Researcher: The target is a BON domain-containing protein from Polaromonas: MPHGSAKQLEEEIAAATDHVLEWIVGIPRRQVQYSINNGWVTLTGRVGLHYKRLHAQEVVAKISGVKGVTNLIDVQPDKAVLS

The starting design is a 94-residue minibinder: SDEDEDDEDEDELYLKMFSPADSVLVRMIQAILKASKGGSSSEAAVVLALLREFWRPYAKVTDAIDNGEDKEAIRALFDELDETMEKVEAKLAA

Predicted structure:
């Protein structure tokens, strides 16, 4: 029964992910969320530019221990404000 | 071709230009977290101060991209970020 090291690794990844996303400028507070499962980070939420969606994924992928990133961030460009 | 997928290459160019700075960013954040757990709060504070200095030129690049500024202006801001990155890396290596 594995425990301890796997939980500690996920806690370390979560802390790093939380701080990394906080420092990525141009993503308004709490518009991007994450979850972590066995070293796999899933990103959700929305951003205004496609590059920001890719940028969040690329930075999180650099975190030690991350096995992969699933990017479910939605891109909602500013000029699509009217319906 | 429509630039052989070059529309995505603009985003990839910016990501490529961010990549060294992002590596430094992640390294600083992980160092702060490790120092805090290891009981070296003074080391964590030093790295946090470097991170705060690093963030300003980093933020200028992302703001410029958000505002749709010219590629030449964005490139100049990346040059400024690269200069700050080199100074920060030198202090982290010391």

Where does it sit?

Modeller: All structures and effects on binding here come from prediction, not laboratory measurement. The binder's first and second helices cover a largely helical site. One target stretch offers A15, A16, H19, V20, W23 and I24, mostly nonpolar. Another offers Y51, K52, L54, H55, V59 and K62, followed by I63 in a loop.

Researcher: What does D22→E do in the binder's first helix? The aspartate hydrogen-bonds to target H55 and rests against V59 and K62.

Modeller: It is expected to reduce affinity. Glutamate keeps those contacts, but binder F18 loses target H55. The extra length may disturb the local fit.

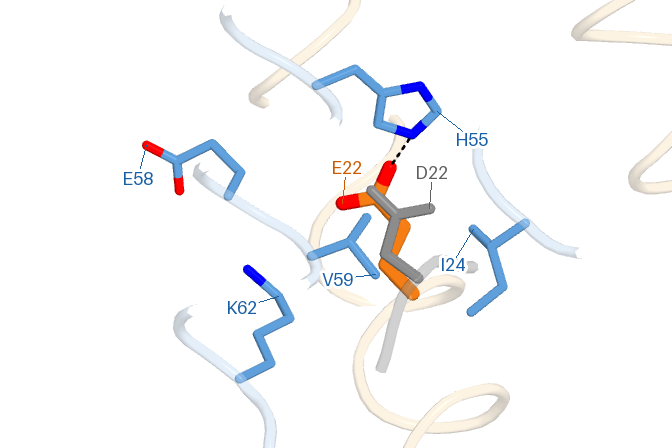
Binder D22→E near target H55, V59 and K62, with the old side chain gray, the new one orange and target residues blue. Throughout, dashed lines are the polar contacts of just the one model drawn; the text goes by what most predictions agree on, which may be fewer bonds.

Researcher: And W55→V, in the second helix? The tryptophan lies against target W23.

Modeller: Predicted affinity hardly changes. Valine only grazes W23, suggesting that this aromatic contact contributes little. The starting design stays.

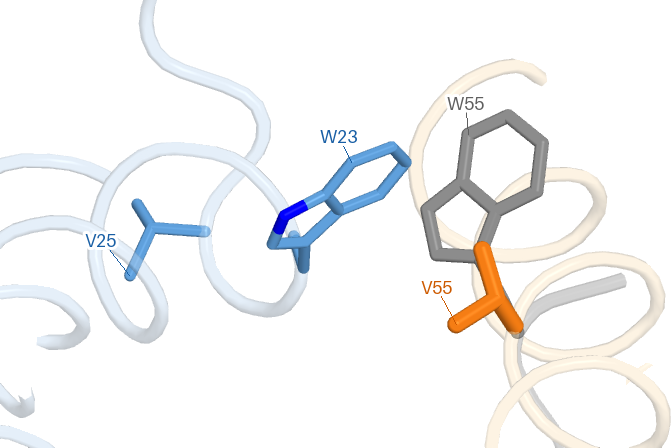
Binder W55→V near target W23 and V25.

Researcher: Binder D66, also in the second helix, forms a salt bridge with target K52. What about D66→E?

Modeller: This mutant is predicted to bind more tightly and becomes the best design so far. Glutamate keeps the bridge and also leans on target L49 and K52, so its extra methylene probably adds useful packing. Elsewhere, binder Q30 gains target A16, while binder K37 loses its bridge to target E12.

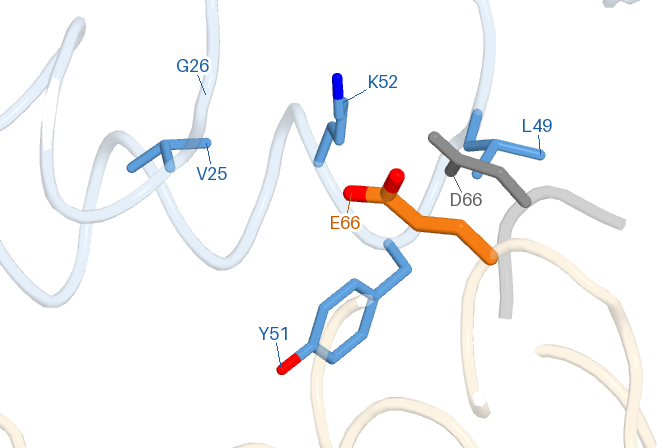
Binder D66→E near target L49, Y51 and K52.

Researcher: What about D22→S, replacing the aspartate that meets target H55, V59 and K62?

Modeller: Affinity is expected to stay about level, and the edit is not kept. Serine touches only K62, so the hydrogen bond to H55 appears dispensable.

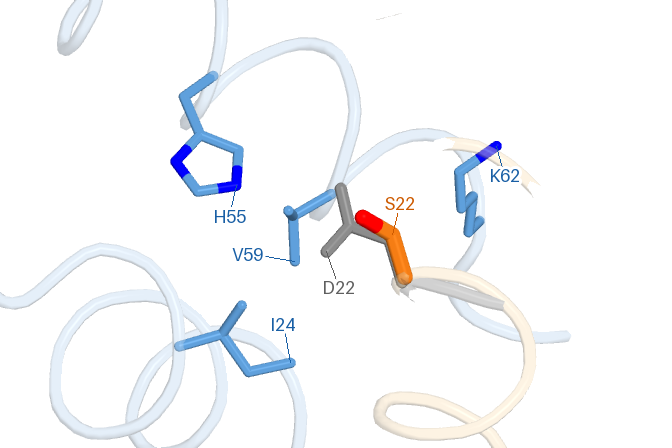
Binder D22→S near target H55, V59 and K62.

Researcher: Binder L15, in the first helix, nestles among target Y51, L54, H55 and E58. How does L15→F fare?

Modeller: It is predicted to bind more weakly than the best design so far. Phenylalanine loses Y51 and H55, and binder F18 also loses Y51. A broad, rigid ring probably fits this spot poorly.

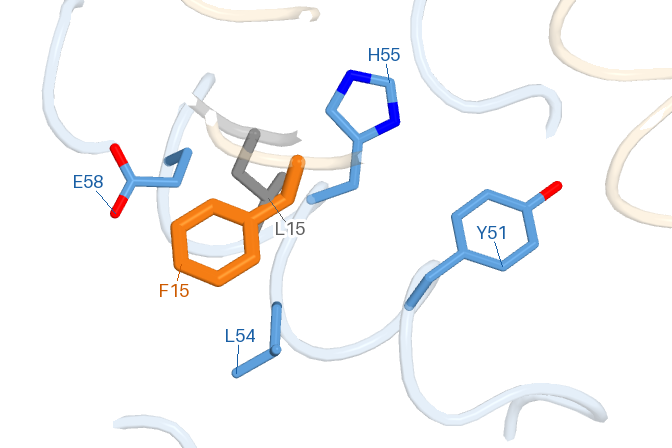
Binder L15→F near target Y51, L54, H55 and E58.

Researcher: And L15→I, against those same target residues?

Modeller: That is expected to enhance affinity, and it carries forward with E66. Isoleucine keeps all of leucine's partners, while binder D11 gains target H50 and binder D22 comes near the like-charged target E58. Branching closer to the backbone may give a snugger fit at the same size.

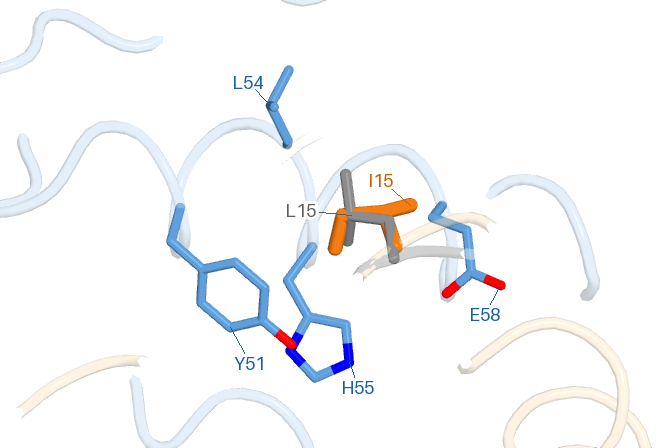
Binder L15→I near target Y51, L54, H55 and E58.

Researcher: Suppose D22→E comes with Y58→W. D22 meets target H55, E58, V59 and K62, while Y58, in the second helix, touches target I24 and hydrogen-bonds to H55.

Modeller: The pair is predicted to bind much more weakly. Tryptophan keeps I24 but lacks tyrosine's hydroxyl and loses the H55 bond. Binder S23 also loses its hydrogen bond to target K62. D22→E was unfavorable in an earlier background, so the tryptophan cannot take all the blame.

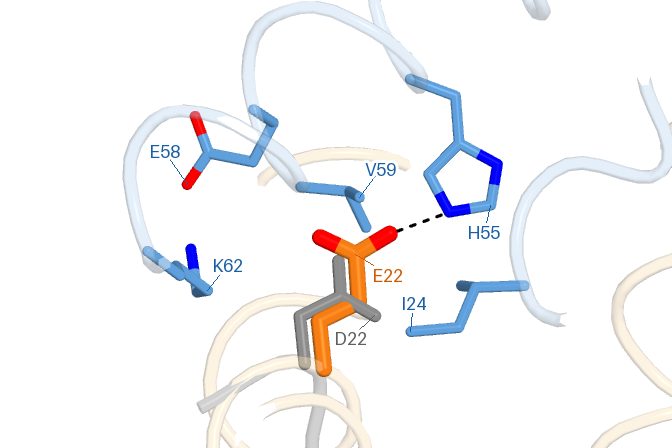
Binder D22→E near target H55, E58, V59 and K62.

Researcher: What happens with L25→W? This first-helix leucine touches target I24.

Modeller: Weaker binding is predicted. Tryptophan reaches target W23 as well, but binder W55 loses target I24 and binder E8 loses target H50. The bulk may displace neighboring contacts.

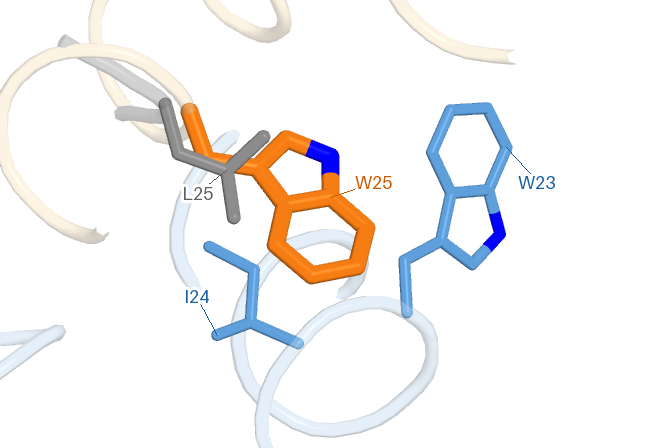
Binder L25→W near target W23 and I24.

Researcher: Farther along that helix, L33 covers target A15, A16 and H19. What about L33→W?

Modeller: The edit is expected to reduce affinity. The ring keeps A15 but leaves A16 and H19 for target E11 and E12. It seems too large for leucine's place and ends up beside acidic residues.

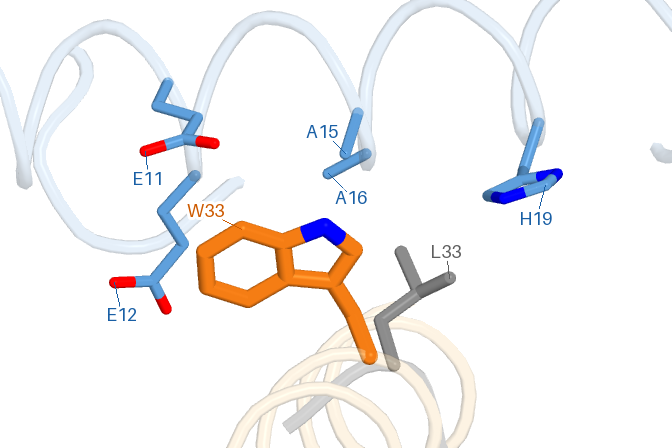
Binder L33→W near target E11, E12, A15, A16 and H19.

Researcher: How about K37→R with I65→V? K37 now has no lasting target contact, and I65, in the second helix, rests on target Y51.

Modeller: Together they are expected to enhance affinity, and both join the best design so far. Arginine finds no lasting partner either, and valine still rests on Y51. The contacts do not explain the gain, and neither edit can be credited alone.

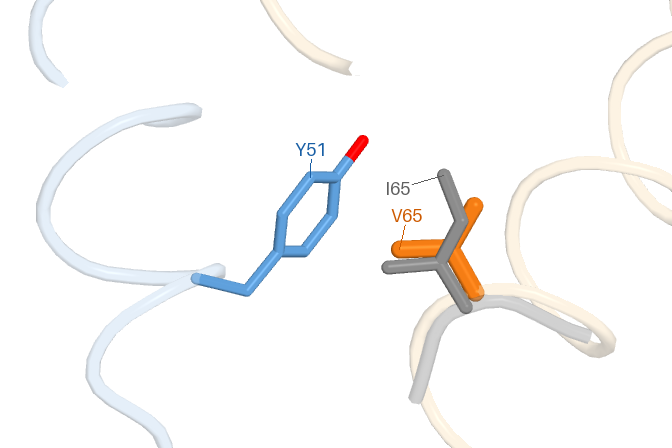
Binder I65→V near target Y51.

Researcher: Take S19→G with T62→R. Binder S19 hydrogen-bonds to target K62, and binder T62 just brushes target H55.

Modeller: Predicted affinity is essentially unchanged, so neither is kept. Glycine gives up the K62 bond, while arginine hydrogen-bonds to the backbone of target W23 and I24. The loss and gain may cancel, or both may matter little.

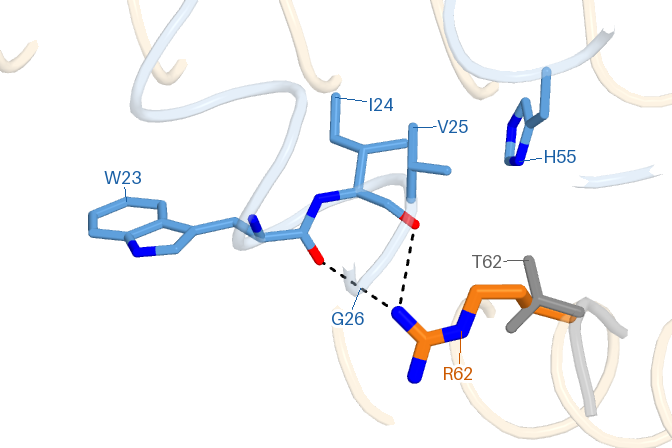
Binder T62→R near target W23, I24 and H55.

Researcher: What of I29→L with Q30→N, in the first helix? I29 touches target H19, V20, W23 and I24. Q30 touches target A16, I63 and S64, hydrogen-bonding to the S64 backbone.

Modeller: This mutant is predicted to bind far more weakly. Leucine meets only A16 and H19, leaving the hydrophobic V20, W23 and I24. Asparagine loses the backbone bond and only skims A16 and S64, probably because it is shorter. Either edit could account for the drop.

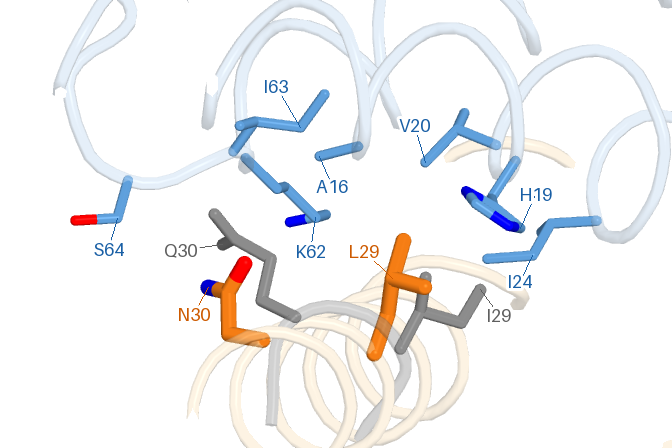
Binder I29→L and Q30→N near target A16, H19, V20, I24, I63 and S64.

Researcher: Binder V26 sits against target K62 and I63. What does V26→T do?

Modeller: A reduction in affinity is expected. Threonine keeps both contacts, though binder E8 and D11 lose target H50. Its shape resembles valine's, so the likely cost is a hydroxyl replacing a methyl in nonpolar surroundings.

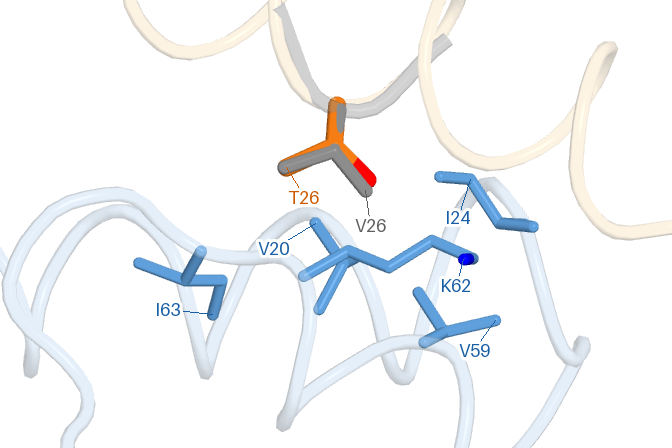
Binder V26→T near target V59, K62 and I63.

Researcher: And D22→H? The aspartate bonds to target H55, touches V59 and K62, and lies near the negative E58.

Modeller: It is predicted to bind more weakly. Yet histidine removes the like-charge pairing and hydrogen-bonds to both H55 and E58. With glutamate also unfavorable and serine neutral, limited room may matter more here than hydrogen bonds.

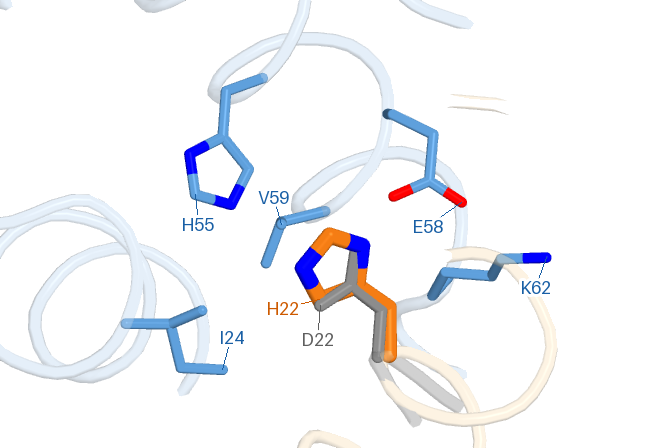
Binder D22→H near target H55, E58, V59 and K62.

Researcher: What about E12→M with I15→Y? Binder E12 scarcely reaches target L54, while I15 contacts target Y51, L54, H55 and E58.

Modeller: The combination is expected to reduce affinity sharply. Methionine stays just as peripheral, and tyrosine loses Y51 and H55, as phenylalanine did. That parallel makes the ring the likelier cause, though the edits are not separated.

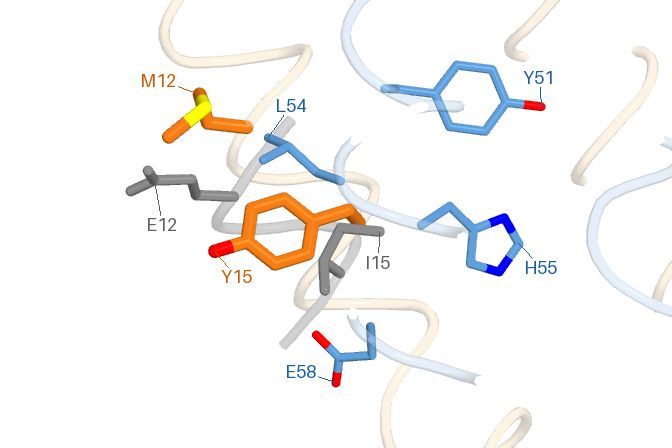
Binder I15→Y and E12→M near target Y51, L54, H55 and E58.

Researcher: How does Q30→D fare? The glutamine touches target A16, I63 and S64 and bonds to the S64 backbone.

Modeller: Much weaker binding is predicted. Aspartate holds no lasting target contact, and binder L33 loses target H19. Like asparagine, it is probably too short, and it also trades glutamine's hydrogen-bond-donating amide for a charge.

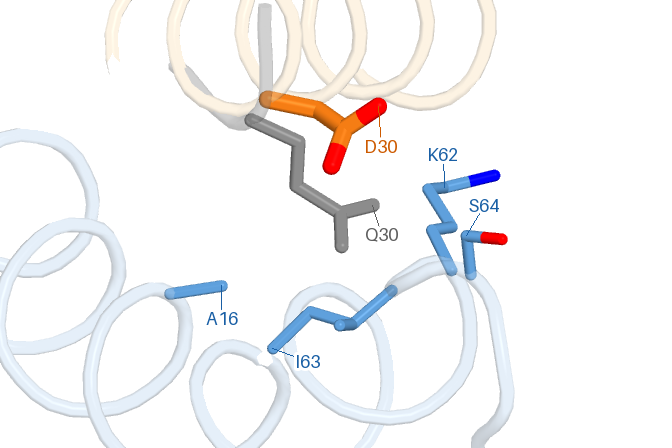
Binder Q30→D near target A16, I63 and S64.

Researcher: Which design is best overall?

Modeller: The one carrying L15→I, K37→R, I65→V and D66→E. It is predicted to bind far more tightly than the start, with a confidently modelled interface. Its sequence is: SDEDEDDEDEDELYIKMFSPADSVLVRMIQAILKASRGGSSSEAAVVLALLREFWRPYAKVTDAVENGEDKEAIRALFDELDETMEKVEAKLAA

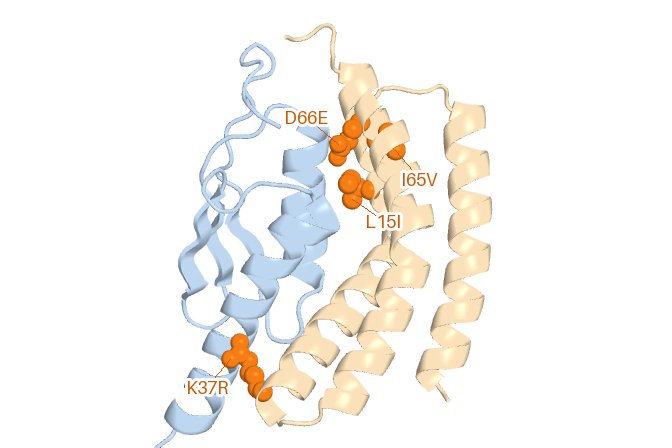
The final complex, with the target pale blue, the binder pale orange and side chains that differ from the start as orange spheres.

Researcher: What does this target want from a binder?

Modeller: The predictions favor closely fitting aliphatic side chains along the binder's first helix: isoleucine at 15 against target Y51, L54 and H55, valine at 26 against K62 and I63, and leucines at 25 and 33 against I24 and the A15 patch. They favor reach in the polar contacts, with glutamine at 30 for the target's S64 backbone and glutamate at 66 beside its L49 and K52. Binder position 22 does best small, as aspartate or serine, while 55 tolerates valine. Binder I29, Y58, R37 and V65 are reasonable to keep, though their evidence comes only from paired edits. The predictions argue against aromatic rings at binder position 15, tryptophan at 25 or 33, larger residues at 22, a hydroxyl at 26 and shorter side chains at 30.